User: What is the target, and where is its site?

Model: It is an HxlR-family transcriptional regulator from an unclassified Bradyrhizobium, possibly a single domain of it. The site is mostly helical, with some strand and loop residues.

User: The target sequence is MMRVTDFIRILVALRDGGEVVWQSNWDAPDGGVCSASHRSGLQRAVRFEDITRCVVAGLIVPSHGFEDGIRFRHEYRLTAAGINAAKHLRVTLARALATKSRITNS

The starting 75-residue minibinder is PLSEEELEDELLDDFAELADEFGVNEFVERLVRAGGSAEEEMAEFLRSLPREMQRVVVIWYGAMAAFAEAEAAAQ

The two are predicted to dock like this:
């Protein structure tokens, strides 16, 4: 079962001007590796299944890529729905955590 | 000191703990497997959550339902 946070990390990386990539790996030419990287340098490994789920949900699409024999690199971008979801997720997470930590009937 | 992005990443870990505490992943999986016939159960579950979590759950449910439909179509 996909965890909500894995899904969110993909969207947040793309929202913040980072990148989500599926590319060949010299150590694992069969399946390659997938990563979500923030512009700041923060990087998380993700699964191809996680990228696929975001694509199926209509939140991201392939944006740029190449394939040359066994070498490949595919980049992804947010769709309009993905941009909206990423925007709501950031606001929602910040408010939920702040609200829980600040419940004092303020 | 943590950068803004590192702070957001820690907030996502905290959200994962909250999601586990409220059983969000398990509930959404059950609704997706039921095939959308549990609209009233979804509404009741959403009302039991903090308002900010309600929006996240709706987004998550939509993603899981779309994925389940694609799998059923044998794609």
């Amino acid at each position: 079962m996909m965890r909500v946070t894995d899904f969110i990390r993909i969207l947040v990386a793309l929202r913040d001007g980072g990148e989500v990539v599926w590319q060949s790996n010299w150590d694992a030419p069969d399946g390659g590796v997938c990563s979500a990287s923030h512009r700041s340098g923060l990087q998380r490994a993700v699964r191809f299944e996680d990228i696929t789920r975001c694509v199926v949900a209509g939140l991201i699409v392939p944006s740029h890529g190449f394939e040359d024999g066994i070498r490949f690199r595919h980049e992804y971008r947010l769709t309009a729905a993905g941009i909206n979801a990423a925007k709501h997720l950031r606001v929602t997470l910040a408010r939920a955590l702040a609200t829980k930590s600040r419940i004092t009937n303020s | 000191p943590l950068s803004e992005e590192e702070l957001e990443d820690e907030l996502l870990d905290d959200f994962a703990e909250l999601a586990d505490e409220f059983g969000v992943n398990e509930f959404v999986e059950r609704l997706v497997r039921a095939g959308g016939s549990a609209e009233e159960e979804m509404a009741e579950f959403l009302r039991s959550l903090p308002r900010e979590m309600q929006r996240v759950v709706v987004i998550w449910y939509g993603a899981m339902a779309a994925f389940a439909e694609a799998e059923a179509a044998a794609q």

How are its variants judged?

Model: Each is compared with the parent, the best design so far. All structures and effects are computed, not measured.

User: If the binder had Leu7 to Gln, Ala16 to Glu, Glu21 to Arg and Met64 to Arg, would binding suffer?

Model: No, predicted binding improves, and this becomes the parent. The start has no reliable pose. Now Glu16 forms a salt bridge with target Arg3 and a hydrogen bond to target Thr5, Gln7 grazes target Leu97, and neither new arginine makes steady contact. Glu16 plausibly helps, but no substitution is isolated.

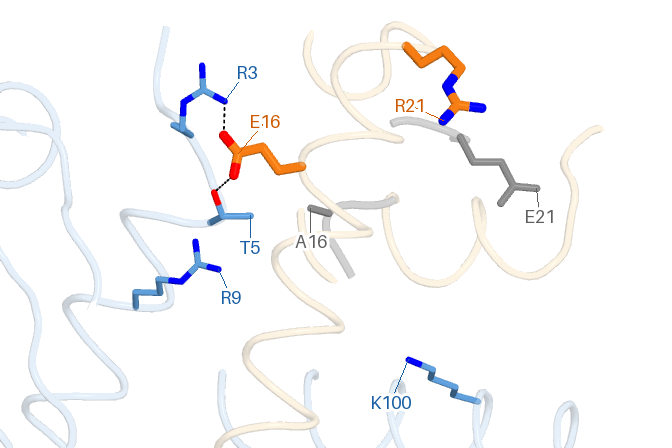
Ala16 to Glu and Glu21 to Arg with target Arg3, Thr5, Arg9 and Lys100, showing old side chains in gray, new in orange and the target in blue. Dashes in these pictures mark polar contacts in a single prediction; the text goes by what most predictions agree on, which may be fewer bonds.

User: Do Asp13 to Trp, Phe15 to Arg, Glu16 to Ala and Ile59 to Val improve or spoil binding?

Model: They are predicted to spoil it, leaving no dependable pose. The parent's Asp13 pairs with target Arg9 and Arg44, while Phe15 and Ile59 rest on target Ala96 and Thr92. Removing the acids at 13 and 16 may be the main cost.

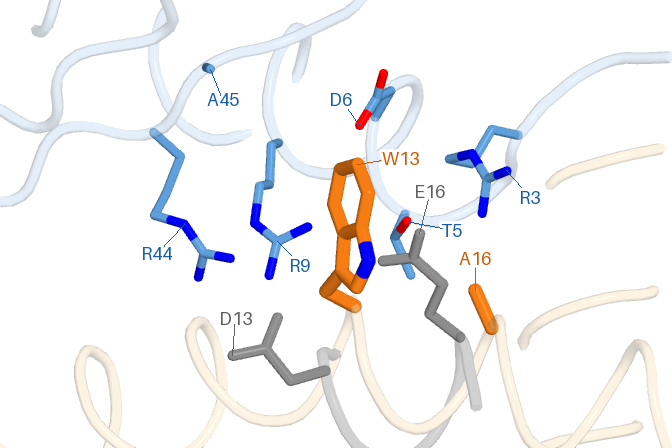
Asp13 to Trp and Glu16 to Ala, overlaid on the parent's pose, with target Arg3, Arg9 and Arg44.

User: Briefly, what follows from Glu8 to Val, Asp13 to Lys, Ala63 to Trp and Phe67 to Ser?

Model: A predicted decline, with placement uncertain. The parent's Glu8 pairs with target Arg90, Ala63 brushes target Val4 and Leu89, and Phe67 lies against target Met2, Phe7 and Leu59. Lost salt bridges, charge repulsion at 13, crowding at 63 or lost packing could each contribute.

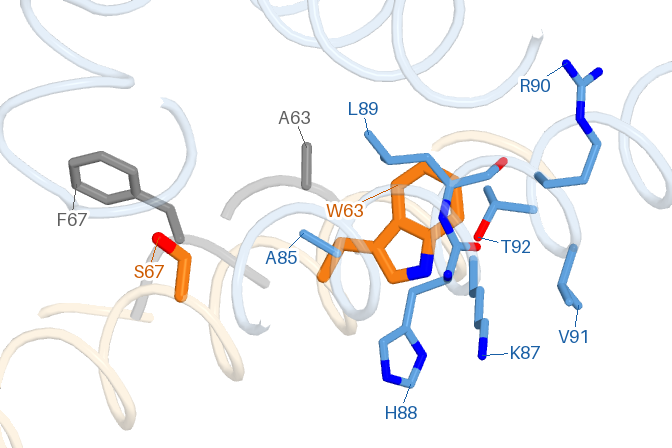
Phe67 to Ser and Ala63 to Trp, overlaid on the parent's pose, with target His88, Leu89 and Thr92.

User: Would binding suffer with Glu8 to Asp alone?

Model: Yes, severely, in the prediction, and no clear pose remains. Glu8 reaches target Arg90 while packing against target Leu93. Aspartate keeps the charge but is one carbon shorter, so reach probably matters.

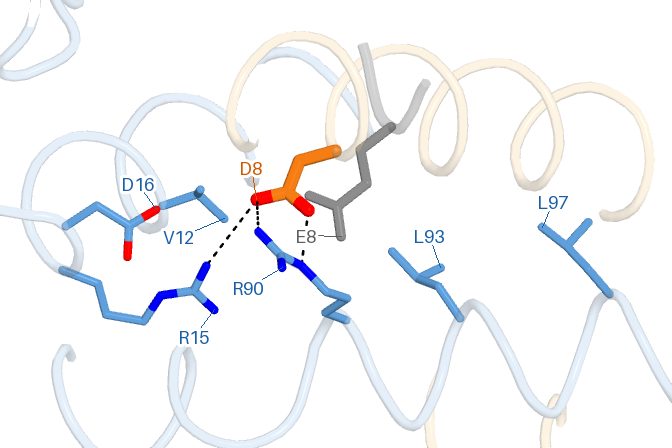
Glu8 to Asp with target Arg90, Leu93 and Leu97.

User: Do Glu5 to Met, Glu8 to Gln, Ala66 to Asp and Ala70 to Leu help or hurt?

Model: They hurt predicted binding, and the pose becomes unreliable. In the parent, Glu5 touches target His38, Ala70 touches target Ala57, and Ala66 has no steady partner. Gln8 keeps glutamate's length without its charge, one possible cause among four.

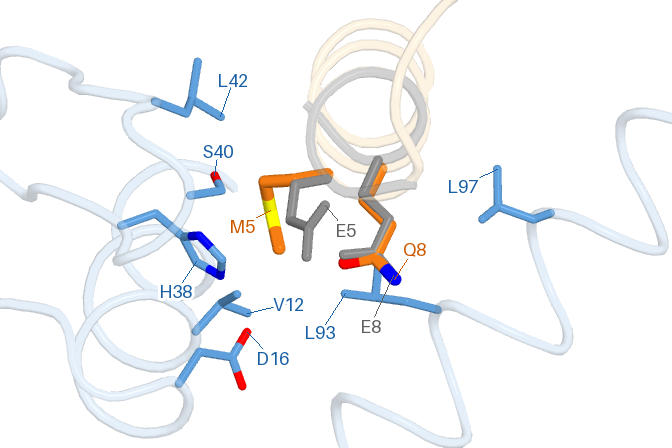
Glu5 to Met and Glu8 to Gln with target His38, Leu42 and Leu93.

User: What does Asp9 to His do?

Model: Predicted binding declines, with no settled pose. The binder's Asp9 forms salt bridges with target Arg9 and Arg44, makes a backbone hydrogen bond with that Arg9 and touches target Leu42. A mostly neutral histidine probably cannot satisfy the arginine pair.

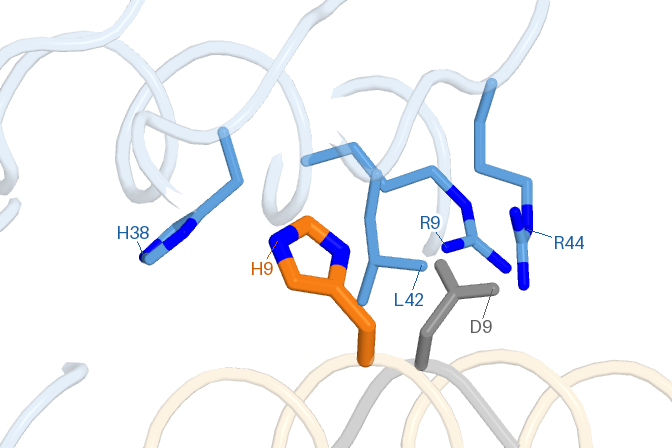
Asp9 to His with target Arg9, His38, Leu42 and Arg44.

User: If Ala70 to Ile were made, would binding suffer?

Model: Yes, it is expected to, and the binder's position becomes uncertain. Ala70 sits against target Ala57, where a branched side chain may not fit.

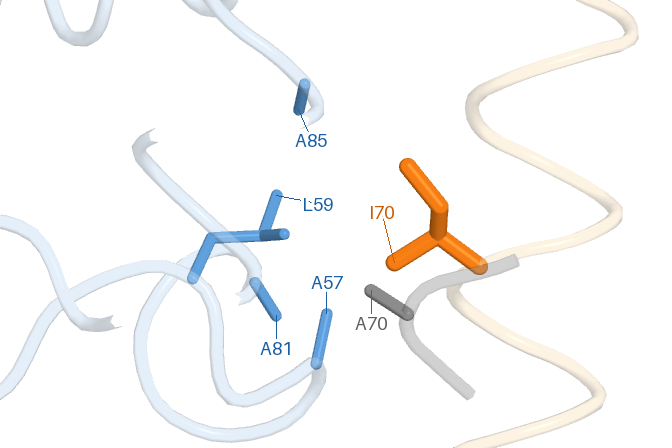
Ala70 to Ile with target Ala57 and Leu59.

User: Do Asp9 to Glu, Ile59 to Leu and Phe67 to Ile improve or spoil binding?

Model: They seem to do neither in the prediction, so the parent stays. Glu9 keeps both salt bridges and adds a hydrogen bond to target His38, suggesting that either acid serves. The binder's Leu59 adds target His88 and Leu89 to Thr92, while Ile67 trades target Leu59 for Ala57. The pose shifts, and the binder's Glu16 gains target Arg9 but loses its hydrogen bond to target Thr5.

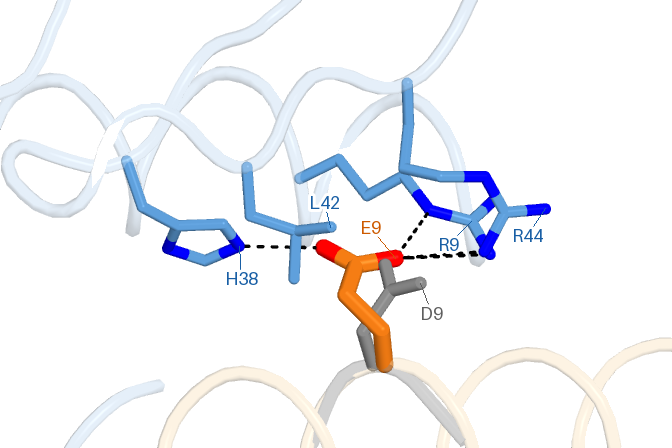
Asp9 to Glu with target Arg9, His38, Leu42 and Arg44.

User: Sum up the effect of Glu26 to Arg.

Model: A computed decline, without a trustworthy pose. Glu26 only brushes target Met1, so the contacts do not explain it.

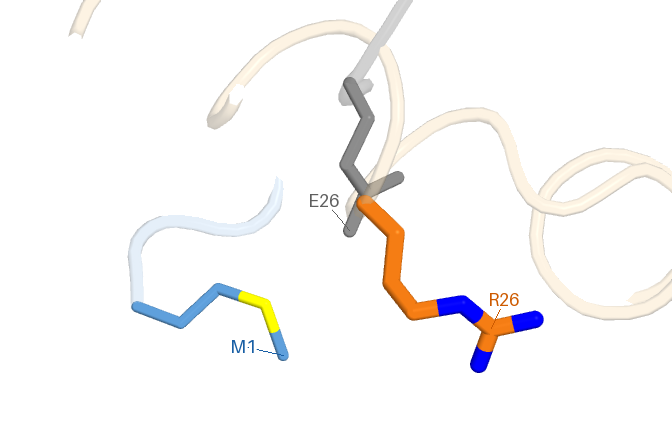
Glu26 to Arg with target Met1.

User: Would Leu18 to Glu, Asn25 to Asp, Trp60 to Tyr and Arg64 to Lys weaken binding?

Model: Yes, greatly, by prediction, and the pose loses definition. Trp60 rests on target Val4, Asn25 grazes target Met1, and the other two lack steady contacts. The smaller ring may pack less well, or Glu18 may disturb the binder's fold.

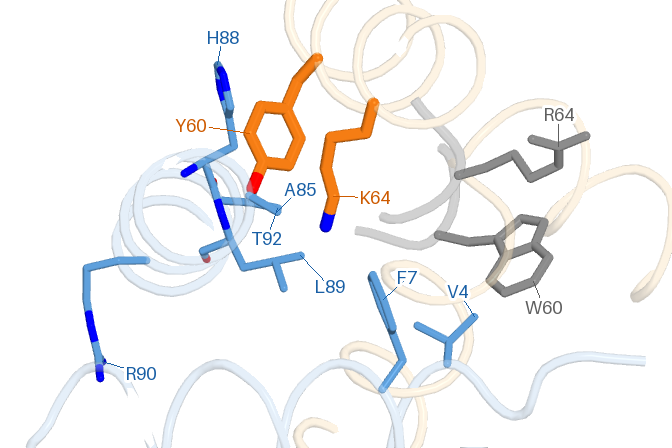
Trp60 to Tyr and Arg64 to Lys, overlaid on the parent's pose, with target Val4, Phe7 and Leu89.

User: Do Glu16 to Arg, Asn25 to Ser, Ala70 to Phe and Ala74 to Arg help or hurt?

Model: They hurt predicted binding badly, leaving no convincing pose. Arg16 replaces the partner of target Arg3 with a like charge, and both alanines near target Ala57 become bulky. Either could be responsible.

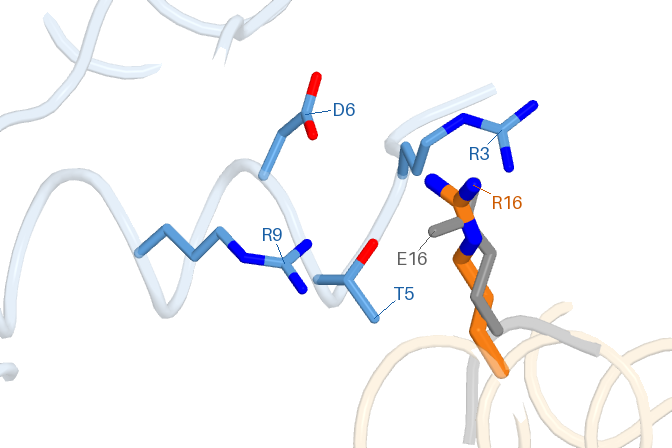
Glu16 to Arg, overlaid on the parent's pose, with target Arg3, Thr5 and Arg9.

User: Briefly, what comes of Leu12 to Met, Val58 to Phe, Ile59 to Val and Ala70 to Leu?

Model: A steep predicted decline, with no firm placement. The parent's Leu12 nestles among target Thr5, Ile8, Arg9 and Leu93, and methionine may fit less snugly. But Val59 also shortens a contacting side chain, and Leu70 again adds bulk. Val58 has no steady partner.

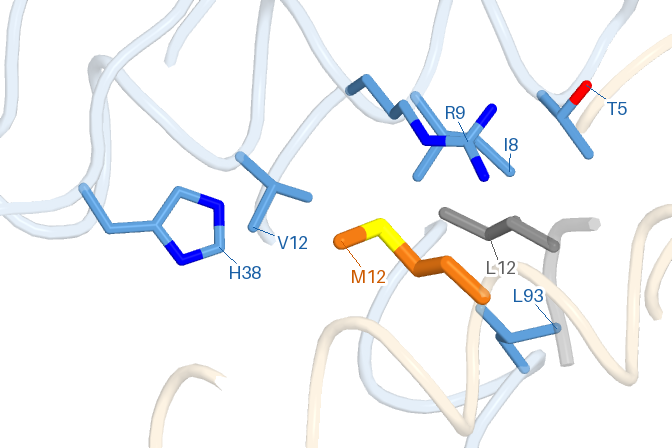
Leu12 to Met with target Thr5, Ile8, Arg9 and Leu93.

User: Would binding suffer with Leu12 to Lys, Arg55 to Tyr and Glu71 to Arg?

Model: Yes, heavily, in the model, with no reliable pose. The parent's Arg55 touches target Ala96, and Glu71 skims target Ala57. Lys12 would put positive charge in a partly hydrophobic spot beside target Arg9, a plausible but unisolated cause.

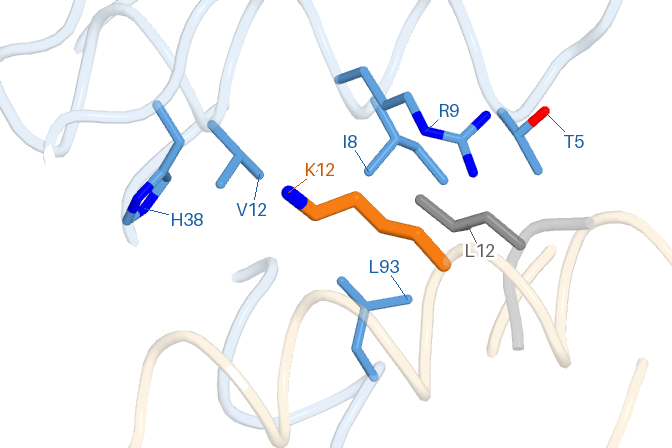
Leu12 to Lys with target Thr5, Ile8, Arg9 and Leu93.

User: Does Ala66 to Ile improve or spoil binding?

Model: It improves predicted binding greatly, and this becomes the parent. Where alanine made no steady contact, isoleucine meets target Phe7, Ala85, His88 and Leu89, apparently filling a vacant hydrophobic patch. Elsewhere, the binder's Arg55 gains a hydrogen bond to the backbone of target Ala96, while its Leu12 loses target Thr5 and Arg9.

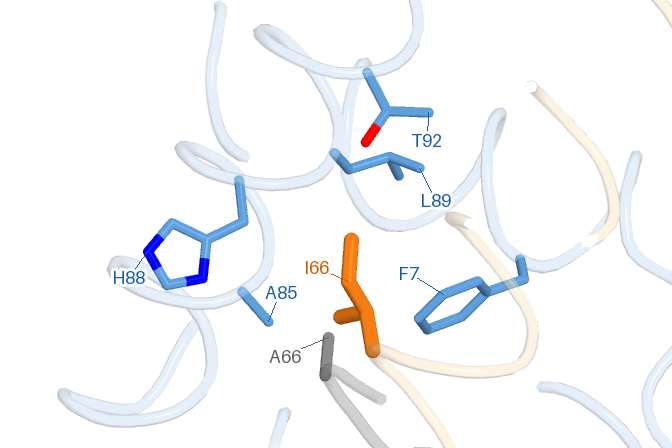
Ala66 to Ile with target Phe7, Ala85, His88 and Leu89.

User: Sum up the effect of Glu4 to Leu, Arg55 to Val and Ile59 to Leu.

Model: A predicted improvement, making this the parent. Val55 gives up that hydrogen bond but packs against target Ala96 as well as Thr99. The binder's Leu59 adds target Ile8 and Thr92 to Leu93 and Ala96, and its Leu12 regains target Thr5 and Arg9. Leu4 just reaches target Leu97, where Glu4 had no steady partner. Better hydrophobic fit may explain the gain, though the three share the credit.

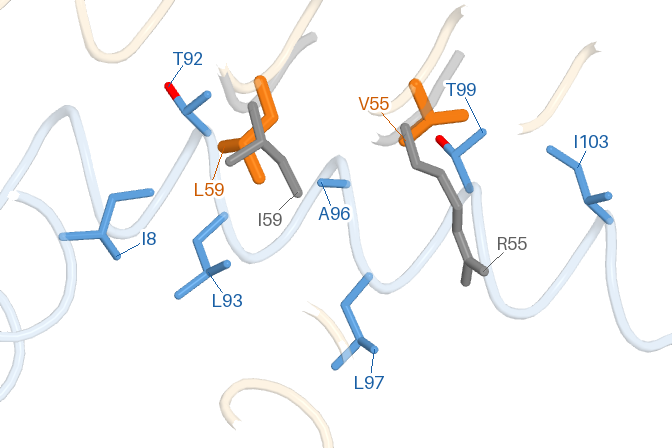
Ile59 to Leu and Arg55 to Val with target Ile8, Thr92, Leu93, Ala96 and Thr99.

User: Would Glu5 to Leu, Asn25 to Tyr and Phe67 to Ile weaken binding?

Model: Yes, sharply, by prediction. Leu5 adds target Leu42 to His38, and Tyr25 rests on target Met1. Ile67 keeps target Met2 and Phe7 but loses Arg53, Ala57 and Leu59. The binder's Glu52 loses its salt bridge to target Lys100, while its Glu71 gains one to target Arg53. Losing the ring may matter, but Ile67 also appeared in an earlier neutral variant, so blame is uncertain.

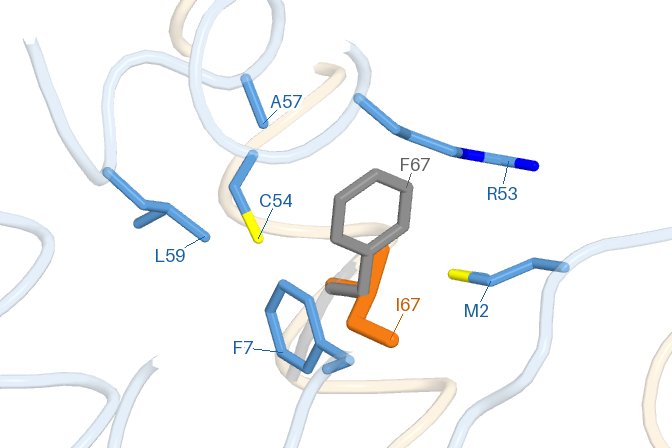
Phe67 to Ile with target Met2, Phe7, Arg53, Ala57 and Leu59.

User: Which design is best overall?

Model: The one carrying Glu4 to Leu, Leu7 to Gln, Ala16 to Glu, Glu21 to Arg, Arg55 to Val, Ile59 to Leu, Met64 to Arg and Ala66 to Ile. It is predicted to bind far better than the start, with a confident interface.

Its sequence is PLSLEEQEDELLDDFEELADRFGVNEFVERLVRAGGSAEEEMAEFLRSLPREMQVVVVLWYGARAIFAEAEAAAQ

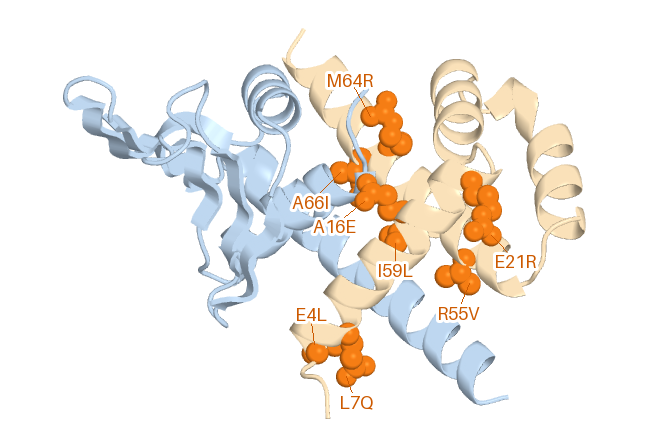
The final complex, with the target pale blue, the binder pale orange and side chains that differ from the start as orange spheres.

User: What does this target want from a binder?

Model: The predictions favor acids along the binder's first helix: glutamate at 8 for target Arg90, acids at 9 and 13 for target Arg9 and Arg44, and glutamate at 16 for target Arg3, with Leu12 packed among them.

On the binder's fourth helix they favor hydrophobic side chains, most clearly Ile66 against target Phe7 and Leu89. Val55, Leu59, Trp60 and Phe67 extend that surface, though none is tested alone.

They disfavor shortening the binder's Glu8, removing or reversing those negative charges, placing arginine at 26 and adding bulk at 70.